The target is a bacterial four helix bundle protein.

Target sequence: MKPHQNLEVWKQSFALVKKLYILTSTFPLEERFGLISQIRRACTSIPVNIAEGAARRSDKELQQFLYIALGSASELDTLLLLATELNFLSAKEFELISIDLDSIFKLLLGFINMVKKRIKV

Starting nanobody, numbered sequentially along the chain: QVQLQESGGGLVQAGGSLRLSCAVSGSTIIPDIMGWYRQAPGKQREFVASITKGGFEFYRDSVKGRFTISRDNAKNTVYLQMNSLKPEDTAVYYCNASYIYRGGGRKTYDYWGQGTQVTVSS

A model of the two together, with the target as the first chain:
């Protein structure tokens, strides 16, 4: 098992990608290169950047990748809100996905704070 | 008419287990989402767990690792296995079924059970 695979934030973000791929497959096909593409890119960026950061030997590099993952989580939240406002996503579906995404936000912020403390000495 | 029948509530000591069941009657159509919410006296109803007909599970953070939601589509029934129960889990537990209609917009119809009391003593 690779080091990032023991991280709770990686596990949860990886599971969210699977949920969103299935969910966005129900969007109108004209969104293939619009919201479908953007949501899938944003959600996959989260676990990918966590994994890349975990493979780095420097805590400064790890922190950089964790901030990229956090930015992708924020982008994803905005895209999901938009998809809900456009009725591509039901309010119930958004509520459930938001439970997972909020947990990922909390874990990312905690991980970033832990790494910041290690960098200080 | 879609109706939800909950069962399995009761009194249990802290650390104990209960298994809630909720059967859907009045329709052969399987709900898109089934789940459990709870309401303690003087508090707002809060989400506990949900499961989609495709099997994706969602949990409130405070119950992850202790509660497991599952469904049996052949029986049109959802279950909540509650382990390691704590006094703060005391509430009326409500079953919810959601049907999502995708034509023209994602309209949701929600149905609720009457609730089953879960009481966890210390």
């Amino acid at each position: 098992m690779k080091p990032h695979q023991n991280l709770e934030v990686w596990k949860q973000s990886f599971a969210l990608v699977k949920k969103l791929y299935i969910l966005t497959s129900t969007f109108p096909l004209e969104e293939r290169f619009g919201l479908i593409s953007q949501i899938r890119r944003a959600c996959t960026s989260i676990p990918v950047n966590i994994a890349e950061g975990a493979a780095r030997r420097s805590d400064k590099e790890l922190q950089q990748f964790l901030y990229i993952a956090l930015g992708s989580a924020s982008e994803l939240d905005t895209l999901l809100l938009l998809a809900t406002e456009l009725n591509f996503l039901s309010a119930k579906e958004f509520e459930l996905i938001s439970i997972d995404l909020d947990s990922i936000f909390k874990l990312l912020l905690g991980f970033i704070n832990m790494v910041k403390k290690r960098i200080k000495v | 008419q879609v109706q939800l029948q909950e069962s399995g509530g009761g009194l249990v000591q802290a650390g104990g287990s209960l298994r809630l069941s909720c059967a859907v009657s009045g329709s052969t159509i399987i709900p898109d989402i089934m789940g459990w919410y709870r309401q303690a006296p003087g508090k707002q109803r809060e989400f506990v767990a949900s499961i989609t007909k495709g099997g994706f599970e969602f949990y409130r953070d405070s119950v992850k690792g202790r509660f497991t939601i599952s469904r049996d589509n052949a029986k049109n029934t959802v279950y909540l296995q509650m382990n390691s129960l704590k006094p703060e889990d005391t509430a009326v537990y409500y079953c919810n079924a959601s049907y999502i209609y995708r034509g023209g917009g994602r309209k949701t119809y929600d149905y609720w059970g009457q609730g089953t009391q879960v009481t966890v003593s210390s």

All structures and binding effects here come from computer predictions, not measurements.

Which way does predicted affinity move with Asn96Glu, at a binder CDR3 residue that hydrogen bonds to target Lys92? Nowhere much; it stays about the same. Glu96 forms a salt bridge with the lysine, but binder Ser98 and Asp110 lose their bonds to it, so gain and loss may cancel. The starting design remains the parent sequence, the best so far and the base for new mutations.

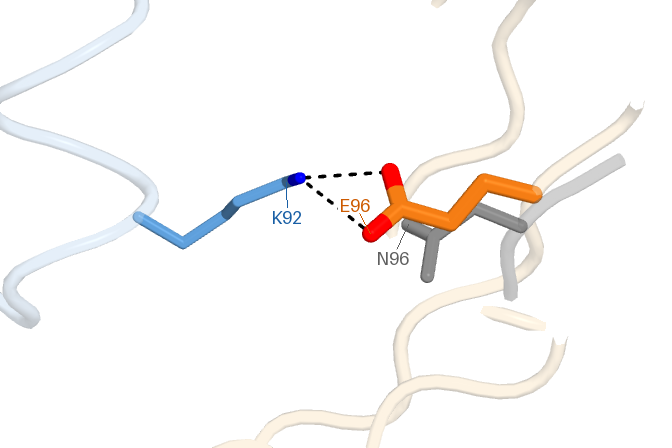
Asn96Glu is shown with the old side chain in gray, the new one in orange and target Lys92 in blue. The close-ups each come from a single predicted structure, whose polar contacts are dashed; a bond that most other predictions lack is treated as absent in the text.

Does Asn96Glu weaken predicted binding when paired with Thr108Ser, at a CDR3 residue that grazes target Ser90 and Lys92? No, the pair strengthens it greatly, and both mutations enter the parent sequence. Glu96 again bridges to target Lys92, Ser108 brushes that lysine, and binder Ser98 now rests against it instead of hydrogen bonding. Binder Ile33 and Arg102 lose contacts with target Lys92 and Glu93, respectively. Since Glu96 alone changes little, Thr108Ser makes the difference in this background, perhaps because dropping a methyl group leaves more room around the lysine.

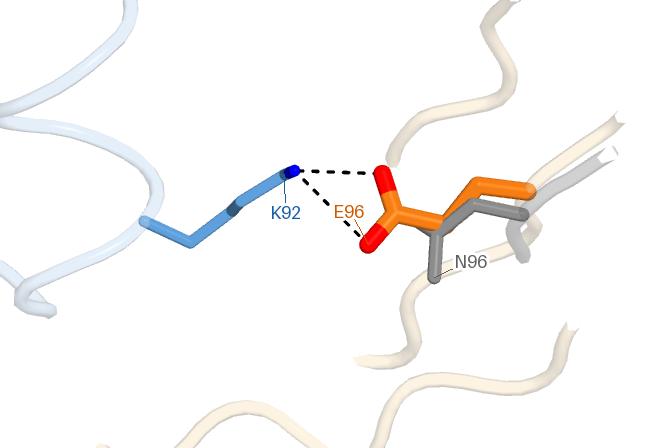
Asn96Glu in the double mutant is drawn beside target Lys92.

Binder Ile33 in CDR1 touches target Leu96, while Phe58 in CDR2 lies across target Lys19, Leu96, Ile97 and Asp100. After Ile33Leu and Phe58Val, is the binder predicted to attach better? No, far less well. Leu33 keeps its contact, but Val58 reaches only target Ile99, and the binder shifts position. Valine is probably too small to replace the ring, though neither mutation is tested alone.

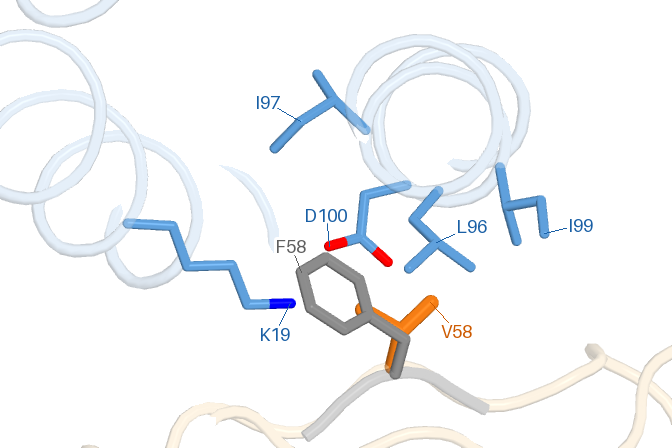
Phe58Val is shown among target Lys19, Leu96, Ile97, Ile99 and Asp100.

In CDR2, Ser50 sits against target Leu96, and Phe56 against target Lys19 and Ile22. Do Ser50Val and Phe56Tyr make for a weaker predicted binder? Yes, a much weaker one. No reliable bound arrangement emerges, so there are no new contacts to read. A branched valine may crowd target Leu96, or the added hydroxyl may suit its surroundings poorly.

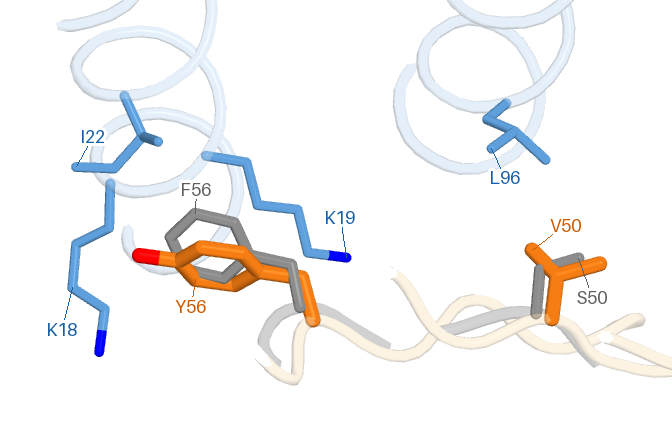
Phe56Tyr and Ser50Val appear with target Lys18, Lys19, Ile22 and Leu96.

Phe58Met replaces the ring spanning target Lys19 and Leu96, and Gly105Met changes a CDR3 residue that skims target Asn87. Is that bad news for predicted binding? Yes, it suffers badly, and the binder's placement becomes uncertain. Methionine may be a poor substitute for a flat ring, and the loop may also miss the flexibility of glycine.

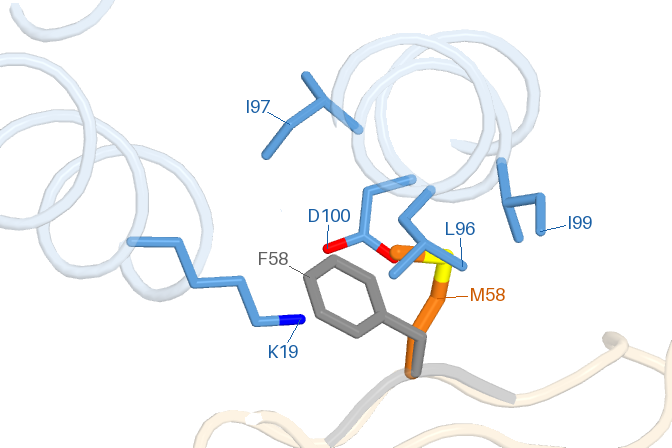
Phe58Met is overlaid on the parent's pose near target Lys19, Leu96, Ile97, Ile99 and Asp100.

How does a variant with Ser50Thr and Ser108Arg fare, given that these serines touch target Leu96 and, lightly, Lys92? It is predicted to fare far worse, with no convincing fit. Both mutations add bulk where space may be tight, and arginine could also repel the positively charged lysine.

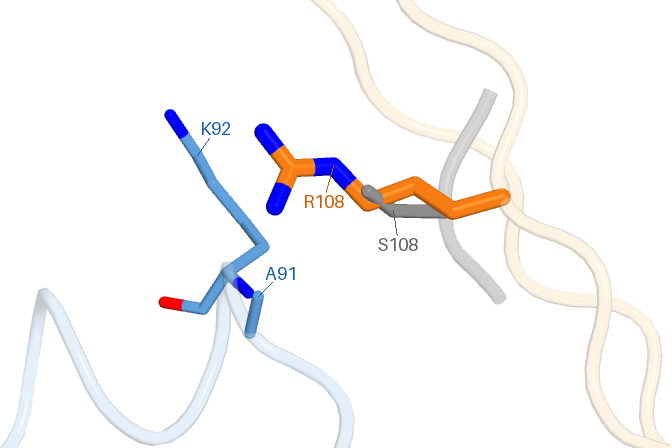
Ser108Arg is laid onto the parent's pose beside target Ala91 and Lys92.

Binder Glu57 in CDR2 makes a backbone hydrogen bond to target Lys19, and binder Glu96 pairs with target Lys92. Where does computed affinity go with Glu57Lys and Glu96Pro? Sharply downward, leaving no dependable complex. Proline cannot form the salt bridge and may distort the backbone, while Lys57 brings positive charge toward a target lysine. Either could be responsible.

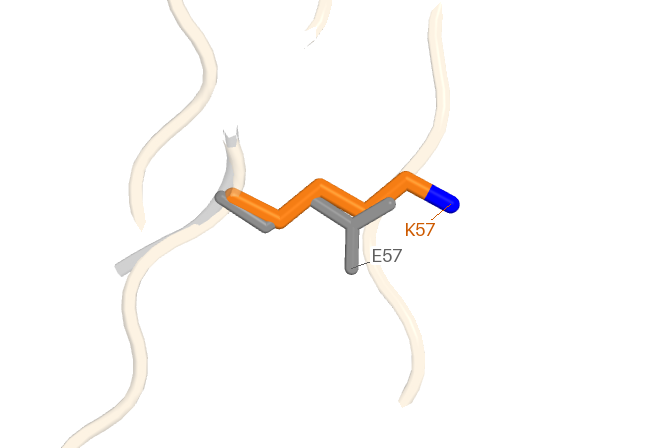
Glu57Lys is placed on the parent's pose, with no target residue close enough to draw.

In CDR3, Ser98 leans on target Lys92 and Ser108 just reaches it. Do Ser98Ala and Ser108Thr weaken modelled binding? Yes, they do. Ala98 has no stable contact, Thr108 grazes target Ser90 and Lys92, and binder Ile33 regains its contact with the lysine. This fits the earlier preference for serine over threonine at 108, although Ala98 may contribute.

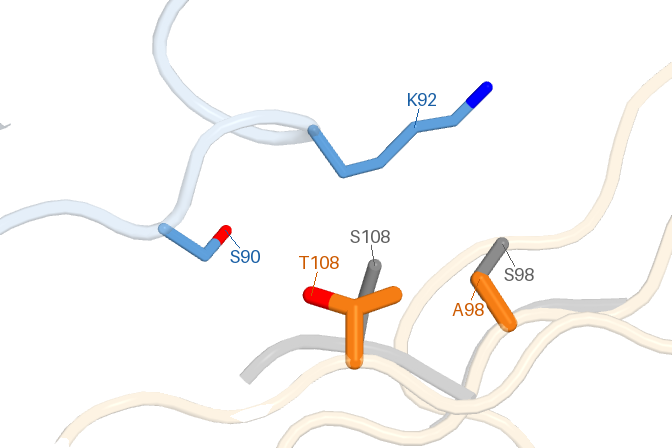
Ser108Thr and Ser98Ala are shown with target Ser90 and Lys92.

Is the binder expected to attach better after Phe56Lys, which replaces the ring lying on target Lys19 and Ile22? No, much less well, and it finds no clear position on the target. This single mutation shows that position 56 matters. The likely costs are lost hydrophobic packing and a positive charge near target Lys18 and Lys19.

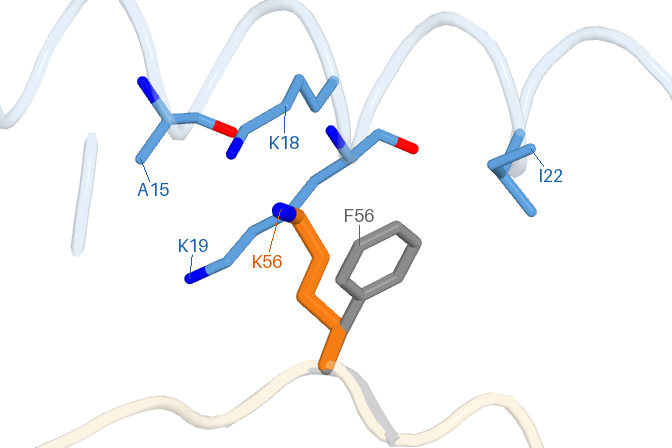
Phe56Lys is overlaid on the parent's pose with target Ala15, Lys18, Lys19 and Ile22.

Does Ile29Val, at a CDR1 residue with no lasting target contact, make this a weaker binder in the predictions? Not weaker, just about equivalent. Valine also stays clear of the target, so the trim probably goes unnoticed at the interface. It is not carried forward.

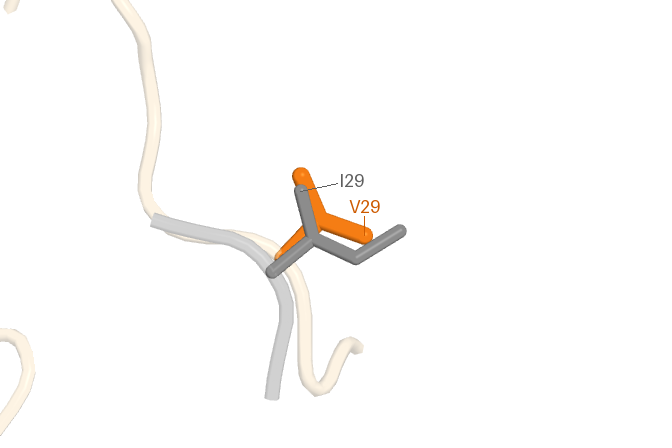
Ile29Val is shown with no target residue within drawing range.

Phe58Leu changes the ring that covers target Lys19, Leu96, Ile97 and Asp100, and Ser108Ala changes the serine at the edge of target Lys92. Is the pair bad news for predicted binding? Yes, binding suffers heavily, and no trustworthy complex forms. Leucine is hydrophobic but lacks the ring's broad face, as do valine and methionine, which suggests that shape matters at 58. The hydroxyl lost at 108 could also play a part.

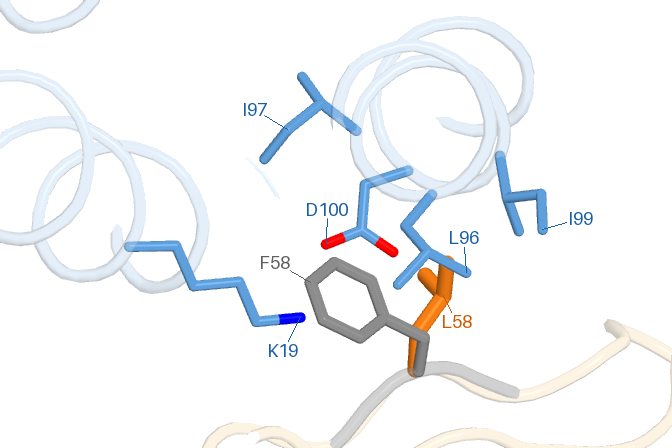
Phe58Leu is set on the parent's pose among target Lys19, Leu96, Ile97, Ile99 and Asp100.

Binder Ile30 in CDR1 has no consistent target contact. How does the Ile30Thr variant fare against the parent sequence? It is predicted to fare better, and Thr30 is carried forward. Threonine makes no stable contact either, so the contacts at this position do not explain the gain.

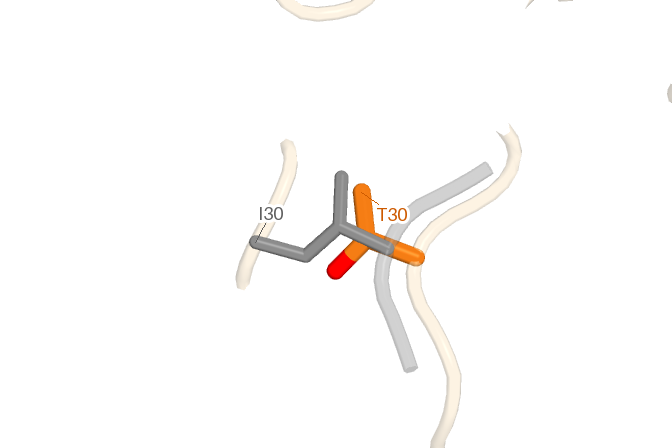
Ile30Thr appears without any target residue near enough to include.

Binder Phe56 rests on target Lys19 and Ile22, and Ile100 in CDR3 on target Glu93. Which direction does predicted affinity take with Phe56Tyr and Ile100Val? Downward. Both new residues keep the same partners, while binder Arg106 gains a backbone hydrogen bond with target Asn87 and binder Ser108 loses the close contact it now has with target Lys92 in the parent. Both variants carrying Tyr56 lose ground, hinting that its hydroxyl is unwelcome, but the shorter valine may share the blame here.

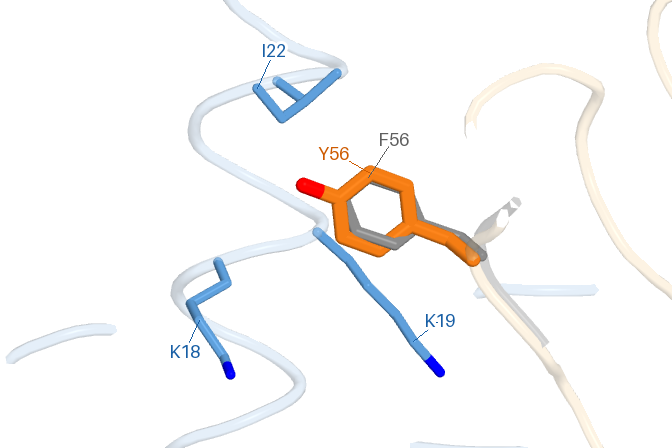
Phe56Tyr is drawn with target Lys18, Lys19 and Ile22.

Does Ser98Glu, at the CDR3 serine lying against target Lys92, weaken computed binding? Yes, by a lot. Glu98 still touches the lysine but forms no salt bridge with it. Binder Tyr37 loses a hydrogen bond to target Glu95, and binder Ser108 no longer presses on the lysine. A second, bulky acid probably crowds a site that binder Glu96 already serves.

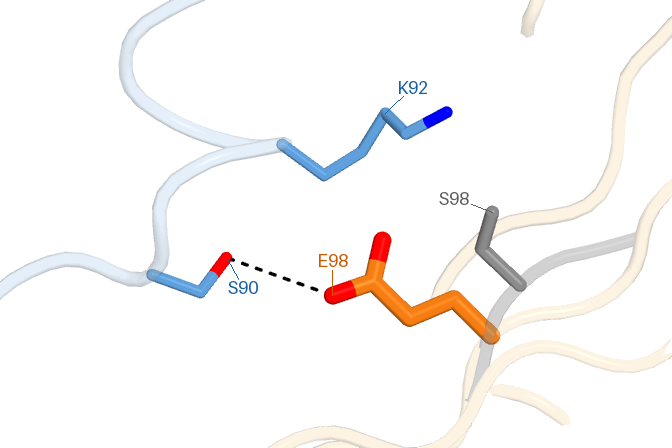
Ser98Glu is shown next to target Ser90 and Lys92.

In CDR3, Ile100 touches target Glu93, while Arg106 forms a salt bridge with that glutamate, hydrogen bonds to target Thr26 and the Phe88 backbone, and lies along target Phe88, Leu89 and Ser90. After Ile100Ala and Arg106Ile, is the binder predicted to attach better? No, far less well, and its position is left in doubt. Isoleucine cannot supply arginine's charge or side-chain hydrogen bonds, a likely cost, though Ala100 also offers less surface for packing.

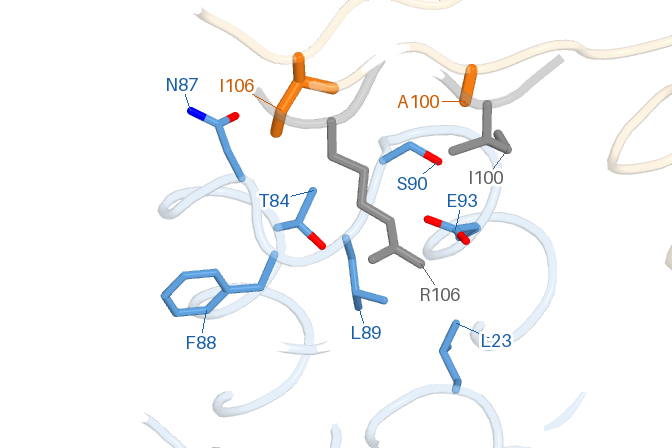
Arg106Ile and Ile100Ala are overlaid on the parent's pose with target Leu23, Thr84, Asn87, Phe88, Leu89, Ser90 and Glu93.

In CDR2, Gly54 has no regular target contact and Tyr59 only skims target Ile99. Do Gly54Asn and Tyr59Leu make a weaker predicted binder? Not weaker; stronger, in fact, and both join the parent sequence. Asn54 brushes target Ile22, and Leu59 keeps the light touch on target Ile99. Elsewhere, binder Arg106 trades its hydrogen bond to the backbone of target Phe88 for one between its own backbone and that of target Asn87, and binder Ser98 eases off target Lys92. These small changes offer no clear explanation, and neither mutation can be credited alone.

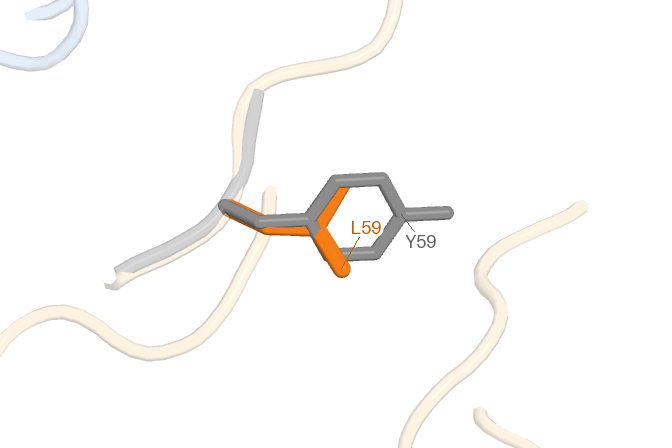
Tyr59Leu is shown with no target residue close enough to appear.

Binder Glu96 forms a salt bridge with target Lys92, and binder Ser108 sits against the same lysine. Are Glu96Leu and Ser108Asn bad news for modelled binding? Yes, it falls steeply, with no credible bound arrangement. Leucine removes the charge pairing and asparagine adds bulk beside the lysine, so either or both may be at fault.

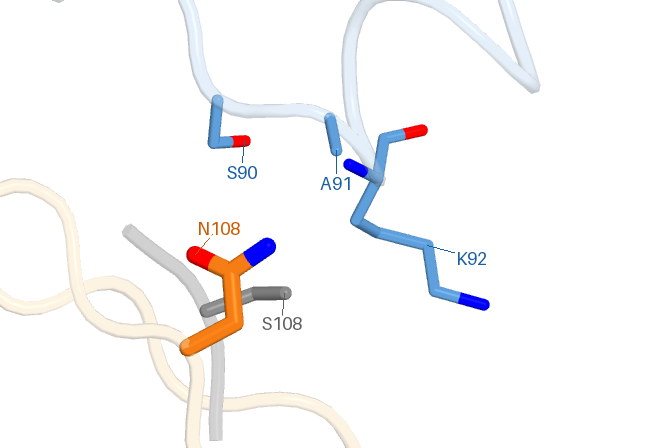
Ser108Asn is laid onto the parent's pose near target Ser90, Ala91 and Lys92.

The best design overall carries Ile30Thr, Gly54Asn, Tyr59Leu, Asn96Glu and Thr108Ser. It is predicted to bind far better than the starting nanobody, and its interface is modelled with confidence.

Final sequence: QVQLQESGGGLVQAGGSLRLSCAVSGSTITPDIMGWYRQAPGKQREFVASITKNGFEFLRDSVKGRFTISRDNAKNTVYLQMNSLKPEDTAVYYCEASYIYRGGGRKSYDYWGQGTQVTVSS

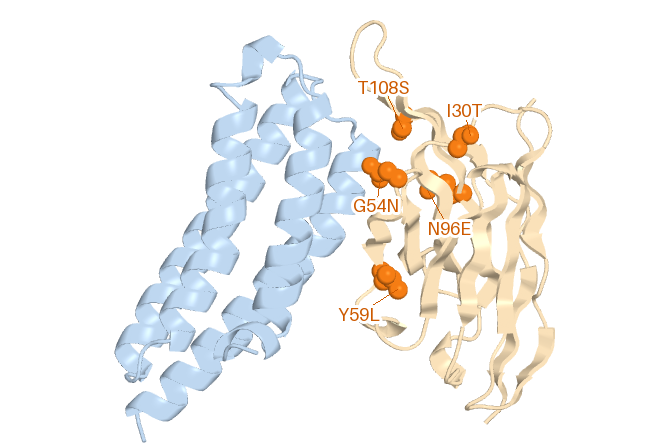
The final complex shows the target in pale blue and the binder in pale orange, with side chains that differ from the start as orange spheres.

Against this target, the predictions favor phenylalanine at binder positions 56 and 58, the first on target Lys19 and Ile22 and the second across target Lys19, Leu96, Ile97 and Asp100. Binder Ile33, Phe47 and a small Ser50 complete the packing around target Leu96. Around target Lys92, they favor a glutamate at binder position 96 with small serines at 98 and 108. Binder Arg106 supplies reach, charge and hydrogen bonds along the target loop from Asn87 to Ser90, and joins binder Ile100 at target Glu93. At the binder's margins, Thr30 and the pairing of Asn54 with Leu59 help for less obvious reasons.

The clearest things to avoid in the binder are lysine at 56 and glutamate at 98, each predicted to be very costly alone. Paired mutations also argue, less directly, against removing the ring at 58, enlarging the serines at 50 or 108, shortening Ile100, or giving up the charges at 96 and 106.